The target is a bacterial YbaK/aminoacyl-tRNA synthetase-associated domain-containing protein.

Target sequence: MAEAVRKRAANAEINCADASTIAENFRVDMLEVGVTIDLLEIRLKRCQLGLFGYGRKTMIIAPAAEVSKELEKAIRGALADGRLPCLAAWKVADGIGIARMDVSSACEALKIKIKPCQLGAF

Starting minibinder: DDDELYERAEIGIELLREIGERNPGLADIVALLQAELNRAIYWLEYPEYRGNDEEDEEELEYYKEMAEEALAIIEILAQ

Backbone model:
């Protein structure tokens, strides 16, 4: 698994999408991949929910102008301790058929925090 | 301030790369310090006020303090 992380990394950085593909291919927990990335002195970039990895003060996610009742119900039904886990956000996106970042925009509008990161970043 | 800490963390990561290259025996310490700087960077990029207030500020402050300690150690190691 570590060799796969090194091969996908560029300039000591790896995108969330590549990290998640490695977890899938090796059938290991996302958090284990996150720990391996830290041990290899690599930084995570380009969070698939747009929450980090784009630089400070880079506005990737704007609050959604409207959040459908279906989407709001799905988000609120998936909360853990008042927050939407990253994995749950992905499942909501897949279940409704919208982009992952659209779930992030809805959460921004609803003032719902997305936490934790599957890779352990936050 | 947070912008200054973010920039110092970025510089600290570059210094850690040089330290690790010159000192293979410090690899474990270098990885630990980079992990601490990584966490601060992720949290400083992560939106700080999405529906949670005091608990999130405490957690952010914790990671900022860990980053300050890591930077102090890096400064010593760079000498």
């Amino acid at each position: 698994m570590a060799e796969a992380v090194r091969k996908r990394a560029a300039n000591a950085e790896i995108n969330c999408a590549d990290a998640s593909t490695i977890a899938e291919n090796f059938r290991v927990d996302m958090l284990e991949v996150g720990v391996t990335i830290d041990l290899l002195e690599i930084r995570l970039k380009r969070c698939q929910l747009g929450l980090f990895g784009y630089g400070r003060k880079t506005m990737i996610i704007a609050p959604a102008a409207e959040v459908s009742k279906e989407l709001e119900k799905a988000i609120r039904g998936a909360l853990a301790d008042g927050r939407l886990p990253c994995l749950a956000a992905w499942k909501v996106a897949d279940g409704i058929g919208i982009a992952r970042m659209d779930v992030s925009s809805a959460c921004e509008a609803l003032k719902i925090k997305i936490k934790p990161c599957q890779l352990g970043a936050f | 301030d947070d912008d200054e800490l973010y920039e110092r963390a970025e510089i600290g990561i570059e210094l850690l790369r040089e330290i690790g290259e010159r000192n293979p025996g410090l690899a474990d310490i270098v990885a630990l310090l980079q992990a601490e700087l990584n966490r601060a960077i992720y949290w400083l990029e992560y939106p700080e006020y999405r529906g949670n207030d005091e608990e999130d500020e405490e957690e952010l402050e914790y990671y900022k303090e860990m980053a300050e300690e890591a930077l102090a150690i890096i400064e010593i190691l760079a000498q």

All structures and binding outcomes here are computed predictions, untested by experiment.

The first design puts threonine in place of the binder's Asp2, which grazes target Arg56, and valine in place of Ala31, which rests against target Glu41. When both are applied, contact with the target should strengthen, and this becomes the running best. Thr2 hydrogen-bonds to Arg56, and the larger Val31 also reaches target Leu39. Either could account for the gain.

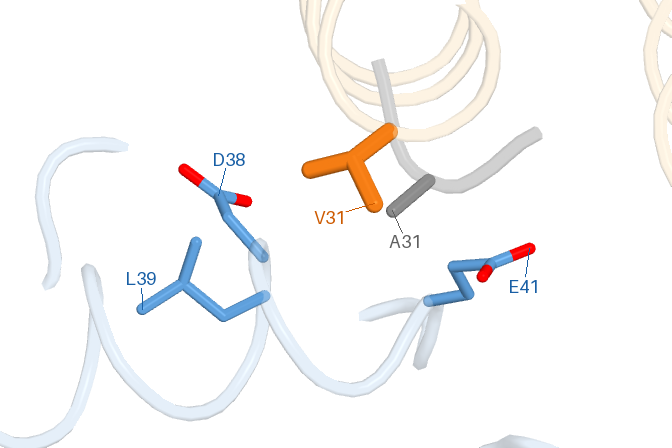
Valine in place of Ala31 near target Leu39 and Glu41, with the old side chain gray, the new one orange and target residues blue. Dashes in these pictures mark polar contacts in a single prediction; the discussion ignores those that don't recur across predictions.

Next come histidine in place of Tyr6, which lies against target Arg56, and glutamine in place of Glu10, which forms a salt bridge with target Arg43. Predicted binding gets worse, so both are dropped. His6 keeps its contact, but Gln10 hardly reaches Arg43, making the lost charge pairing a possible cause.

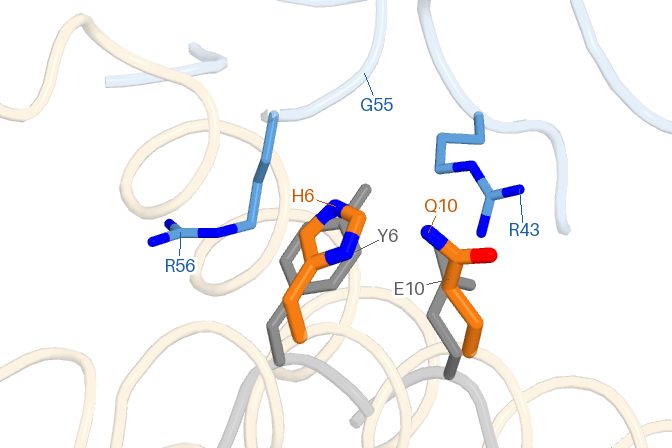
Histidine in place of Tyr6 and glutamine in place of Glu10, beside target Arg43 and Arg56.

Phenylalanine goes in place of Leu44, whose backbone hydrogen-bonds to target Arg56, and glutamine in place of Glu55, which pairs with target Arg83. In this variant the modelled interaction is strengthened, giving a new running best. Phe44 keeps the backbone bond. Gln55 lies along Arg83 and hydrogen-bonds to the backbone of target Asp81, something its amide can do and a carboxylate cannot, which may help.

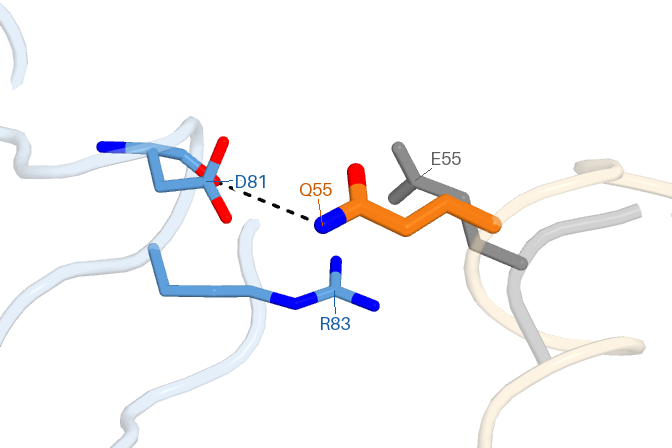
Glutamine in place of Glu55, beside target Asp81 and Arg83.

The binder's Gln34 touches target Glu41 and bonds to its backbone, while Glu59 pairs with target Arg83 and Lys115. Isoleucine in place of Gln34 and aspartate in place of Glu59 are predicted to match the running best, which stays. Asp59 keeps the salt bridges. Ile34 cannot make the backbone bond, but binder Arg17 supplies one, perhaps compensating.

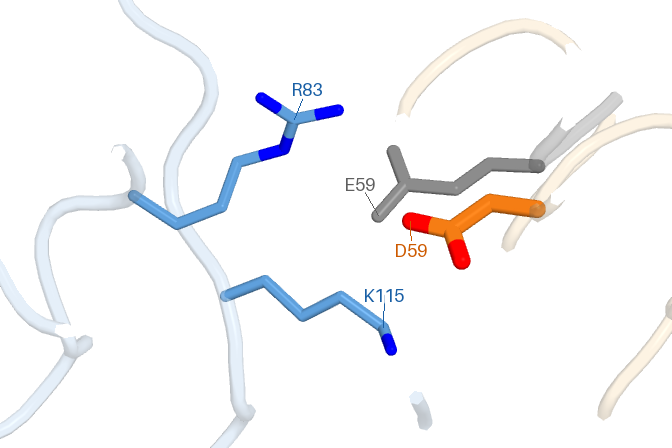
Aspartate in place of Glu59, with target Arg83 and Lys115.

The binder now takes phenylalanine in place of Trp43, which sits against target Lys113, Lys115 and Phe122, and aspartate in place of Asn52, which has no stable contact. What follows is a predicted impairment, and neither is kept. Neither new residue holds on to the target, suggesting that the smaller ring cannot cover the surface tryptophan does.

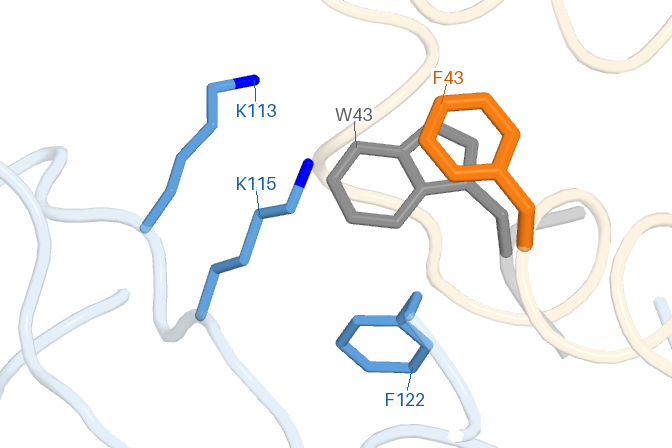
Phenylalanine in place of Trp43, near target Lys113, Lys115 and Phe122.

Another design has valine in place of Ile13, which skims target Arg43, and again aspartate in place of Glu59, the partner of target Arg83 and Lys115. Contact with the target should persist unchanged, and the running best stands. Val13 stays peripheral and Asp59 keeps the pairings, so charge seems to matter more than length at position 59.

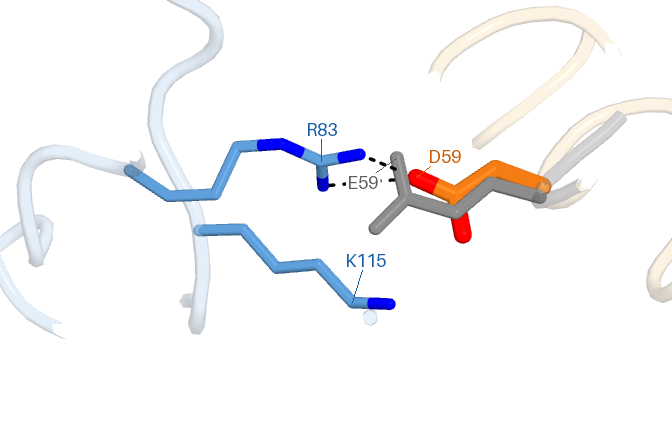
Aspartate in place of Glu59, shown against target Arg83 and Lys115.

Aspartate goes in place of both Thr2, which touches target Arg56, and Asn38, which hydrogen-bonds to target Arg43. With them come tyrosine in place of Arg50, currently without a stable contact, and glutamate in place of Gln55, beside target Asp81 and Arg83. Computed binding gets worse, and the set is discarded. Tyr50 finds target Lys111 and Glu55 pairs with Arg83. The binder's Asp38 pairs with Arg43 but sits near the target's own Asp38, a repulsion that may contribute, as may undoing two earlier substitutions.

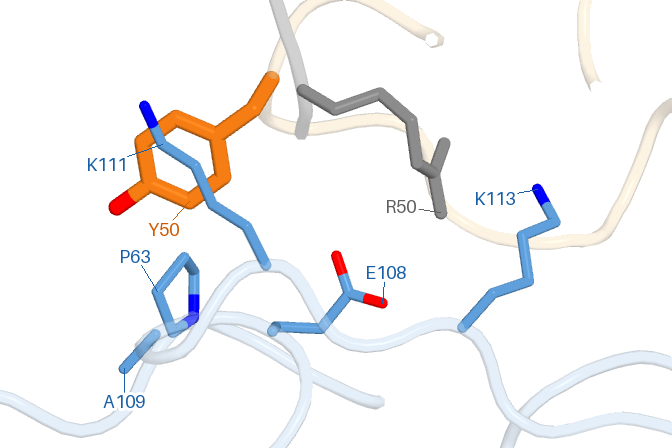
Tyrosine in place of Arg50, near target Glu108, Lys111 and Lys113.

Next are glutamine in place of Arg39, which brushes target Gly120 and Ala121, and aspartate in place of Glu48, which pairs with target Arg56. The predicted interaction is preserved, and the running best is unchanged. Gln39 remains marginal and the shorter Asp48 loses its salt bridge, which is apparently dispensable.

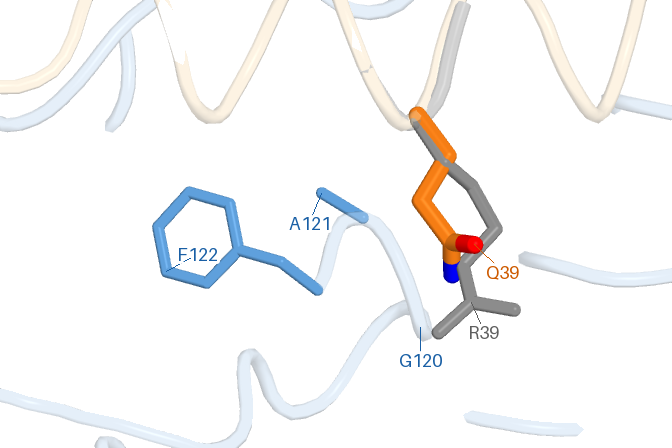
Glutamine in place of Arg39, near target Gly120, Ala121 and Phe122.

Isoleucine in place of Gln34 (at target Glu41) and aspartate in place of Glu59 (at target Arg83 and Lys115) return. Joining them are lysine in place of Arg39, near target Gly120, and valine in place of Pro47, whose backbone bonds to target Lys113. Against the running best this is predicted to be better, and all four are carried forward. Val47 nestles against Lys113, Lys39 stays marginal and Asp59 pairs only with Arg83. The returning pair was neutral before, which points toward Val47 or Lys39, though neither is tested alone.

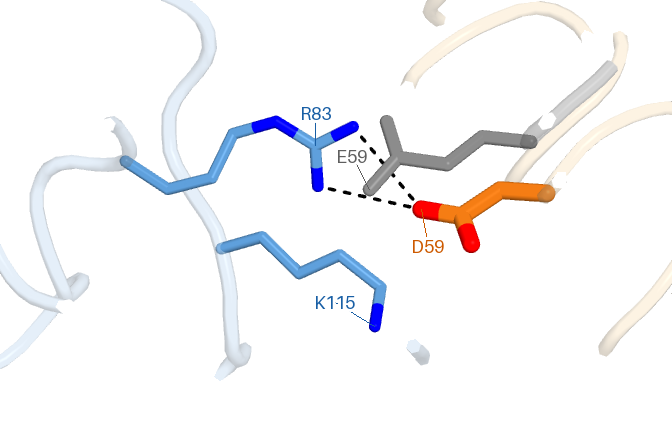
Aspartate in place of Glu59, alongside target Arg83 and Lys115.

The binder is changed by glutamine in place of Glu10, the partner of target Arg43, and serine in place of Arg50, which now touches target Met59 and pairs with target Glu108. No net effect on binding is expected, and neither is adopted. Hydrogen bonds to Arg43 and Glu108 replace the salt bridges and seem to suffice. Glu10's charge is therefore not always needed, which weakens the earlier case against Gln10.

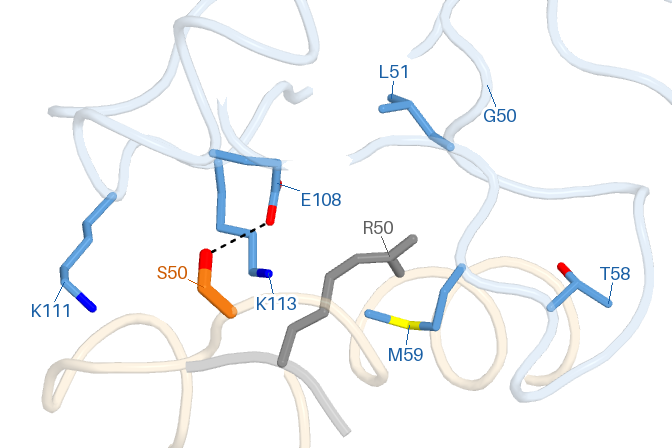
Serine in place of Arg50, near target Met59, Glu108 and Lys113.

The binder's Glu45 rests on target Phe52 and bonds to the backbone of target Gly53, while Tyr49 touches and hydrogen-bonds to target Lys57. With threonine in place of Glu45 and phenylalanine in place of Tyr49, contact should hold steady, leaving the running best as it is. Both lose their hydrogen bonds but keep their packing, probably the more useful contribution.

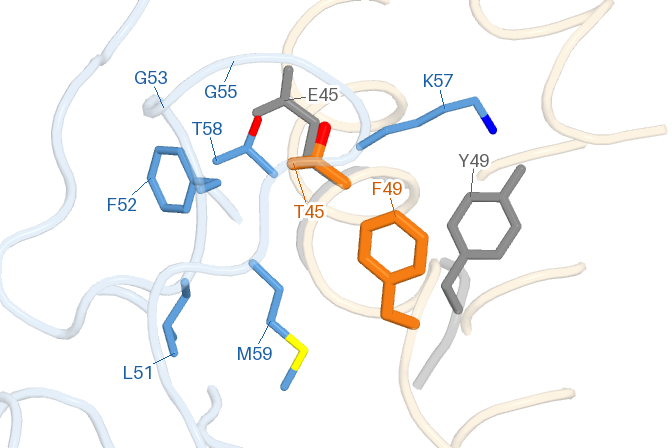
Threonine in place of Glu45 and phenylalanine in place of Tyr49, near target Phe52, Gly53 and Lys57.

Now, when it comes to tyrosine in place of Ile13, at the edge of target Arg43, and asparagine in place of Asp59, which pairs with target Arg83, predicted binding gets far worse. Both are dropped. Neutral Asn59 loses its hold on the target, while Tyr13 presses on Arg43 and binder Asn38 loses its hydrogen bond to that arginine. Lost charge, crowding or both could be responsible.

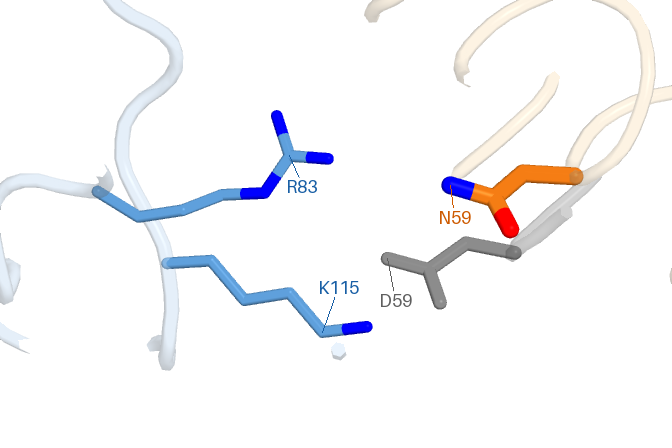
Asparagine in place of Asp59, near target Arg83 and Lys115.

One design combines glutamine in place of Glu10 and aspartate in place of Asn38, both at target Arg43, with histidine in place of both Arg17 and Asn52, which bond to target Glu41 and Lys113 respectively. The modelled interaction is weakened, and none is kept. Gln10 and binder Asp38 still engage Arg43, but His17 merely touches Glu41 and His52 lets go. Those lost polar bonds may explain the decline.

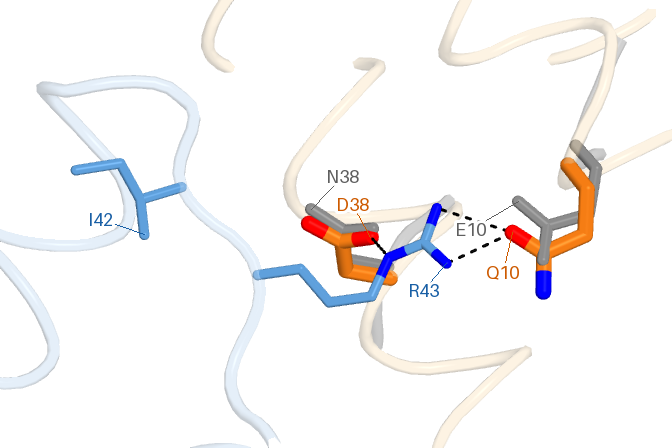
Aspartate in place of Asn38 and glutamine in place of Glu10, beside target Ile42 and Arg43.

Then come glutamate in place of Arg50, which meets target Met59 and Glu108, and glycine in place of Tyr63, which lies against target Phe122. Predicted binding falls below the running best, which stays. Glu50 only grazes target Lys57 and Met59, and Gly63 touches nothing steadily. An acid is a poor partner for Glu108, and glycine removes an aromatic contact and may loosen its helix, so either could hurt.

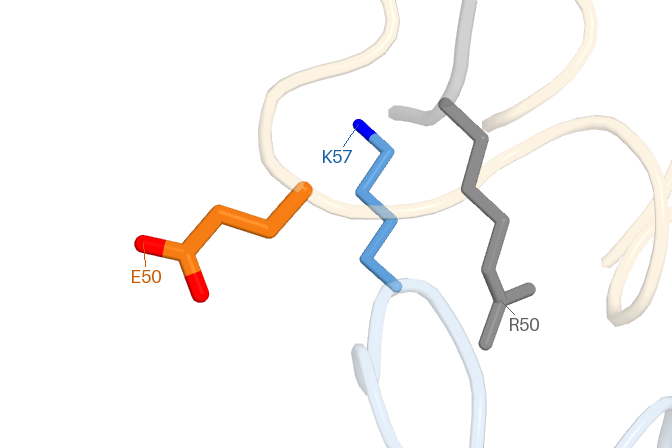
Glutamate in place of Arg50 near target Lys57, with the old binder laid onto the new pose.

The binder takes alanine in place of Val31, which touches target Leu39 and Glu41, and serine in place of Ala35, which touches target Asp38. No net change in binding is predicted, so the running best remains. Ala31 still reaches Leu39 and Ser35 still meets Asp38, suggesting that small residues suffice here.

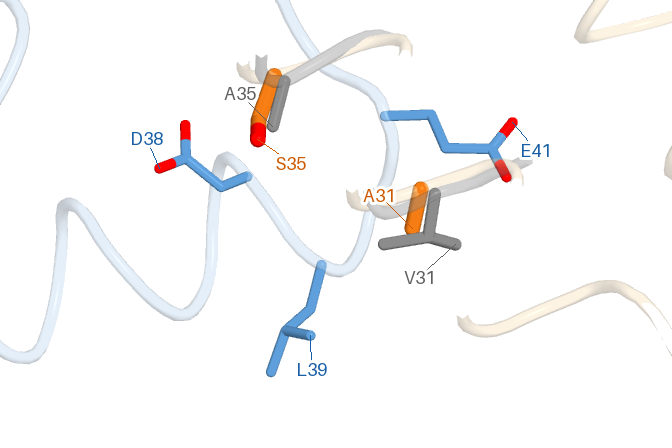
Alanine in place of Val31 and serine in place of Ala35, beside target Asp38, Leu39 and Glu41.

Arginine goes in place of Lys39, which skims target Asp38, Gly120 and Ala121, and lysine in place of Tyr42, which sits among target Arg43, Leu44, Phe52, Ala121 and Phe122. Contact with the target should weaken sharply, and both are rejected. Arg39 bonds to Asp38 and Gly120, but Lys42 loses Arg43 and Leu44, including a backbone hydrogen bond. Since earlier running bests carried Arg39, the likely cause is swapping an aromatic ring for a positive charge in a largely hydrophobic pocket.

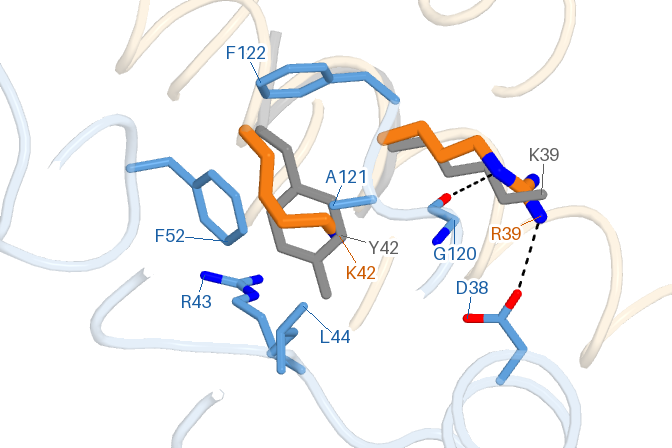
Lysine in place of Tyr42 and arginine in place of Lys39, among target Asp38, Arg43, Leu44, Phe52 and Phe122.

Next are arginine in place of Asp3, leucine in place of Ile34, alanine in place of Tyr49 and asparagine in place of Asp59. The old residues contact target Arg56, Glu41, Lys57 and Arg83, respectively. Computed binding gets worse, and the set is dropped. Leu34 keeps its contact and Ala49 shifts to target Leu51. Arg3 sets a positive charge beside Arg56, and Asn59 again loses Arg83, so poorer charge matching is a plausible cause.

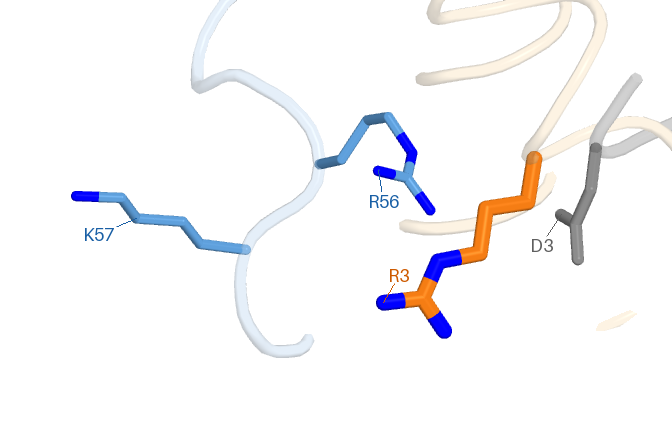
Arginine in place of Asp3, beside target Arg56 and Lys57.

Glycine goes in place of Asp3, which pairs with target Arg56, and proline in place of Glu7, which grazes it. Alanine in place of Ile34 (at target Glu41) and aspartate in place of Asn52 (at target Lys113) accompany them. The predicted interaction is weakened, and none is adopted. Gly3 keeps only a backbone bond, Pro7 stays marginal, Ala34 hardly reaches Glu41 and Asp52 loses Lys113. Glycine and proline may also unsettle the first helix.

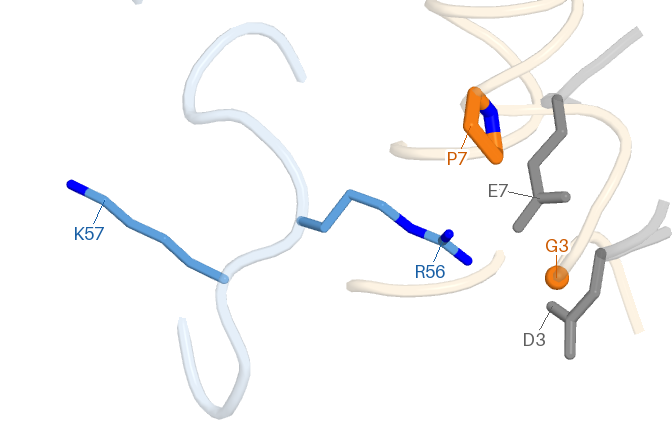
Glycine in place of Asp3 and proline in place of Glu7, near target Arg56 and Lys57.

The best design overall is the ninth, carrying Thr2, Val31, Ile34, Lys39, Phe44, Val47, Gln55 and Asp59. It is predicted to bind far better than the starting binder, with a confidently modelled interface.

Final sequence: DTDELYERAEIGIELLREIGERNPGLADIVVLLIAELNKAIYWFEYVEYRGNDEQDEEDLEYYKEMAEEALAIIEILAQ

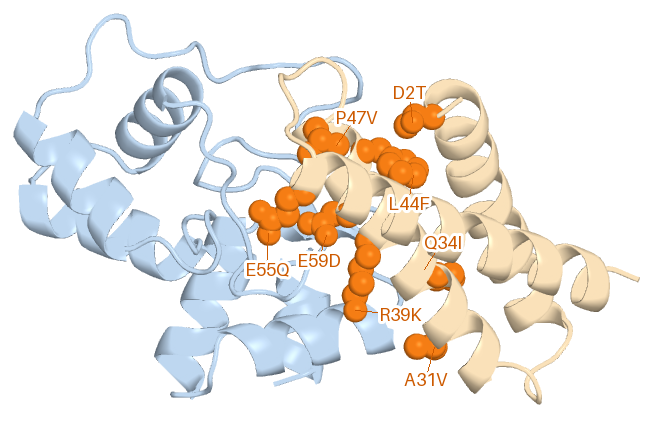
The whole final complex, with the target pale blue, the binder pale orange and side chains that differ from the start as orange spheres.

The predictions favor an aromatic core on the binder's second helix: Tyr42 in the pocket around target Leu44 and Phe52, Trp43 against target Lys115 and Phe122, and the never-varied Tyr46 beside target Leu51. Binder Val47 and Tyr63 extend this packing.

Around that core they favor acids at binder positions 3 and 59, facing target Arg56 and Arg83, and Arg17 opposite target Glu41. Neutral amides appear to suit positions 38, 52 and 55. Positions 10, 31, 35, 45 and 48 tolerate some change, as does 49 when it stays aromatic.

The substitutions to avoid, inferred from designs with several changes at once, are lysine at 42, a smaller ring at 43, bulk at 13, loss of the acid at 3 or 59, acids at 38, 50 or 52, and glycine or proline within the helices.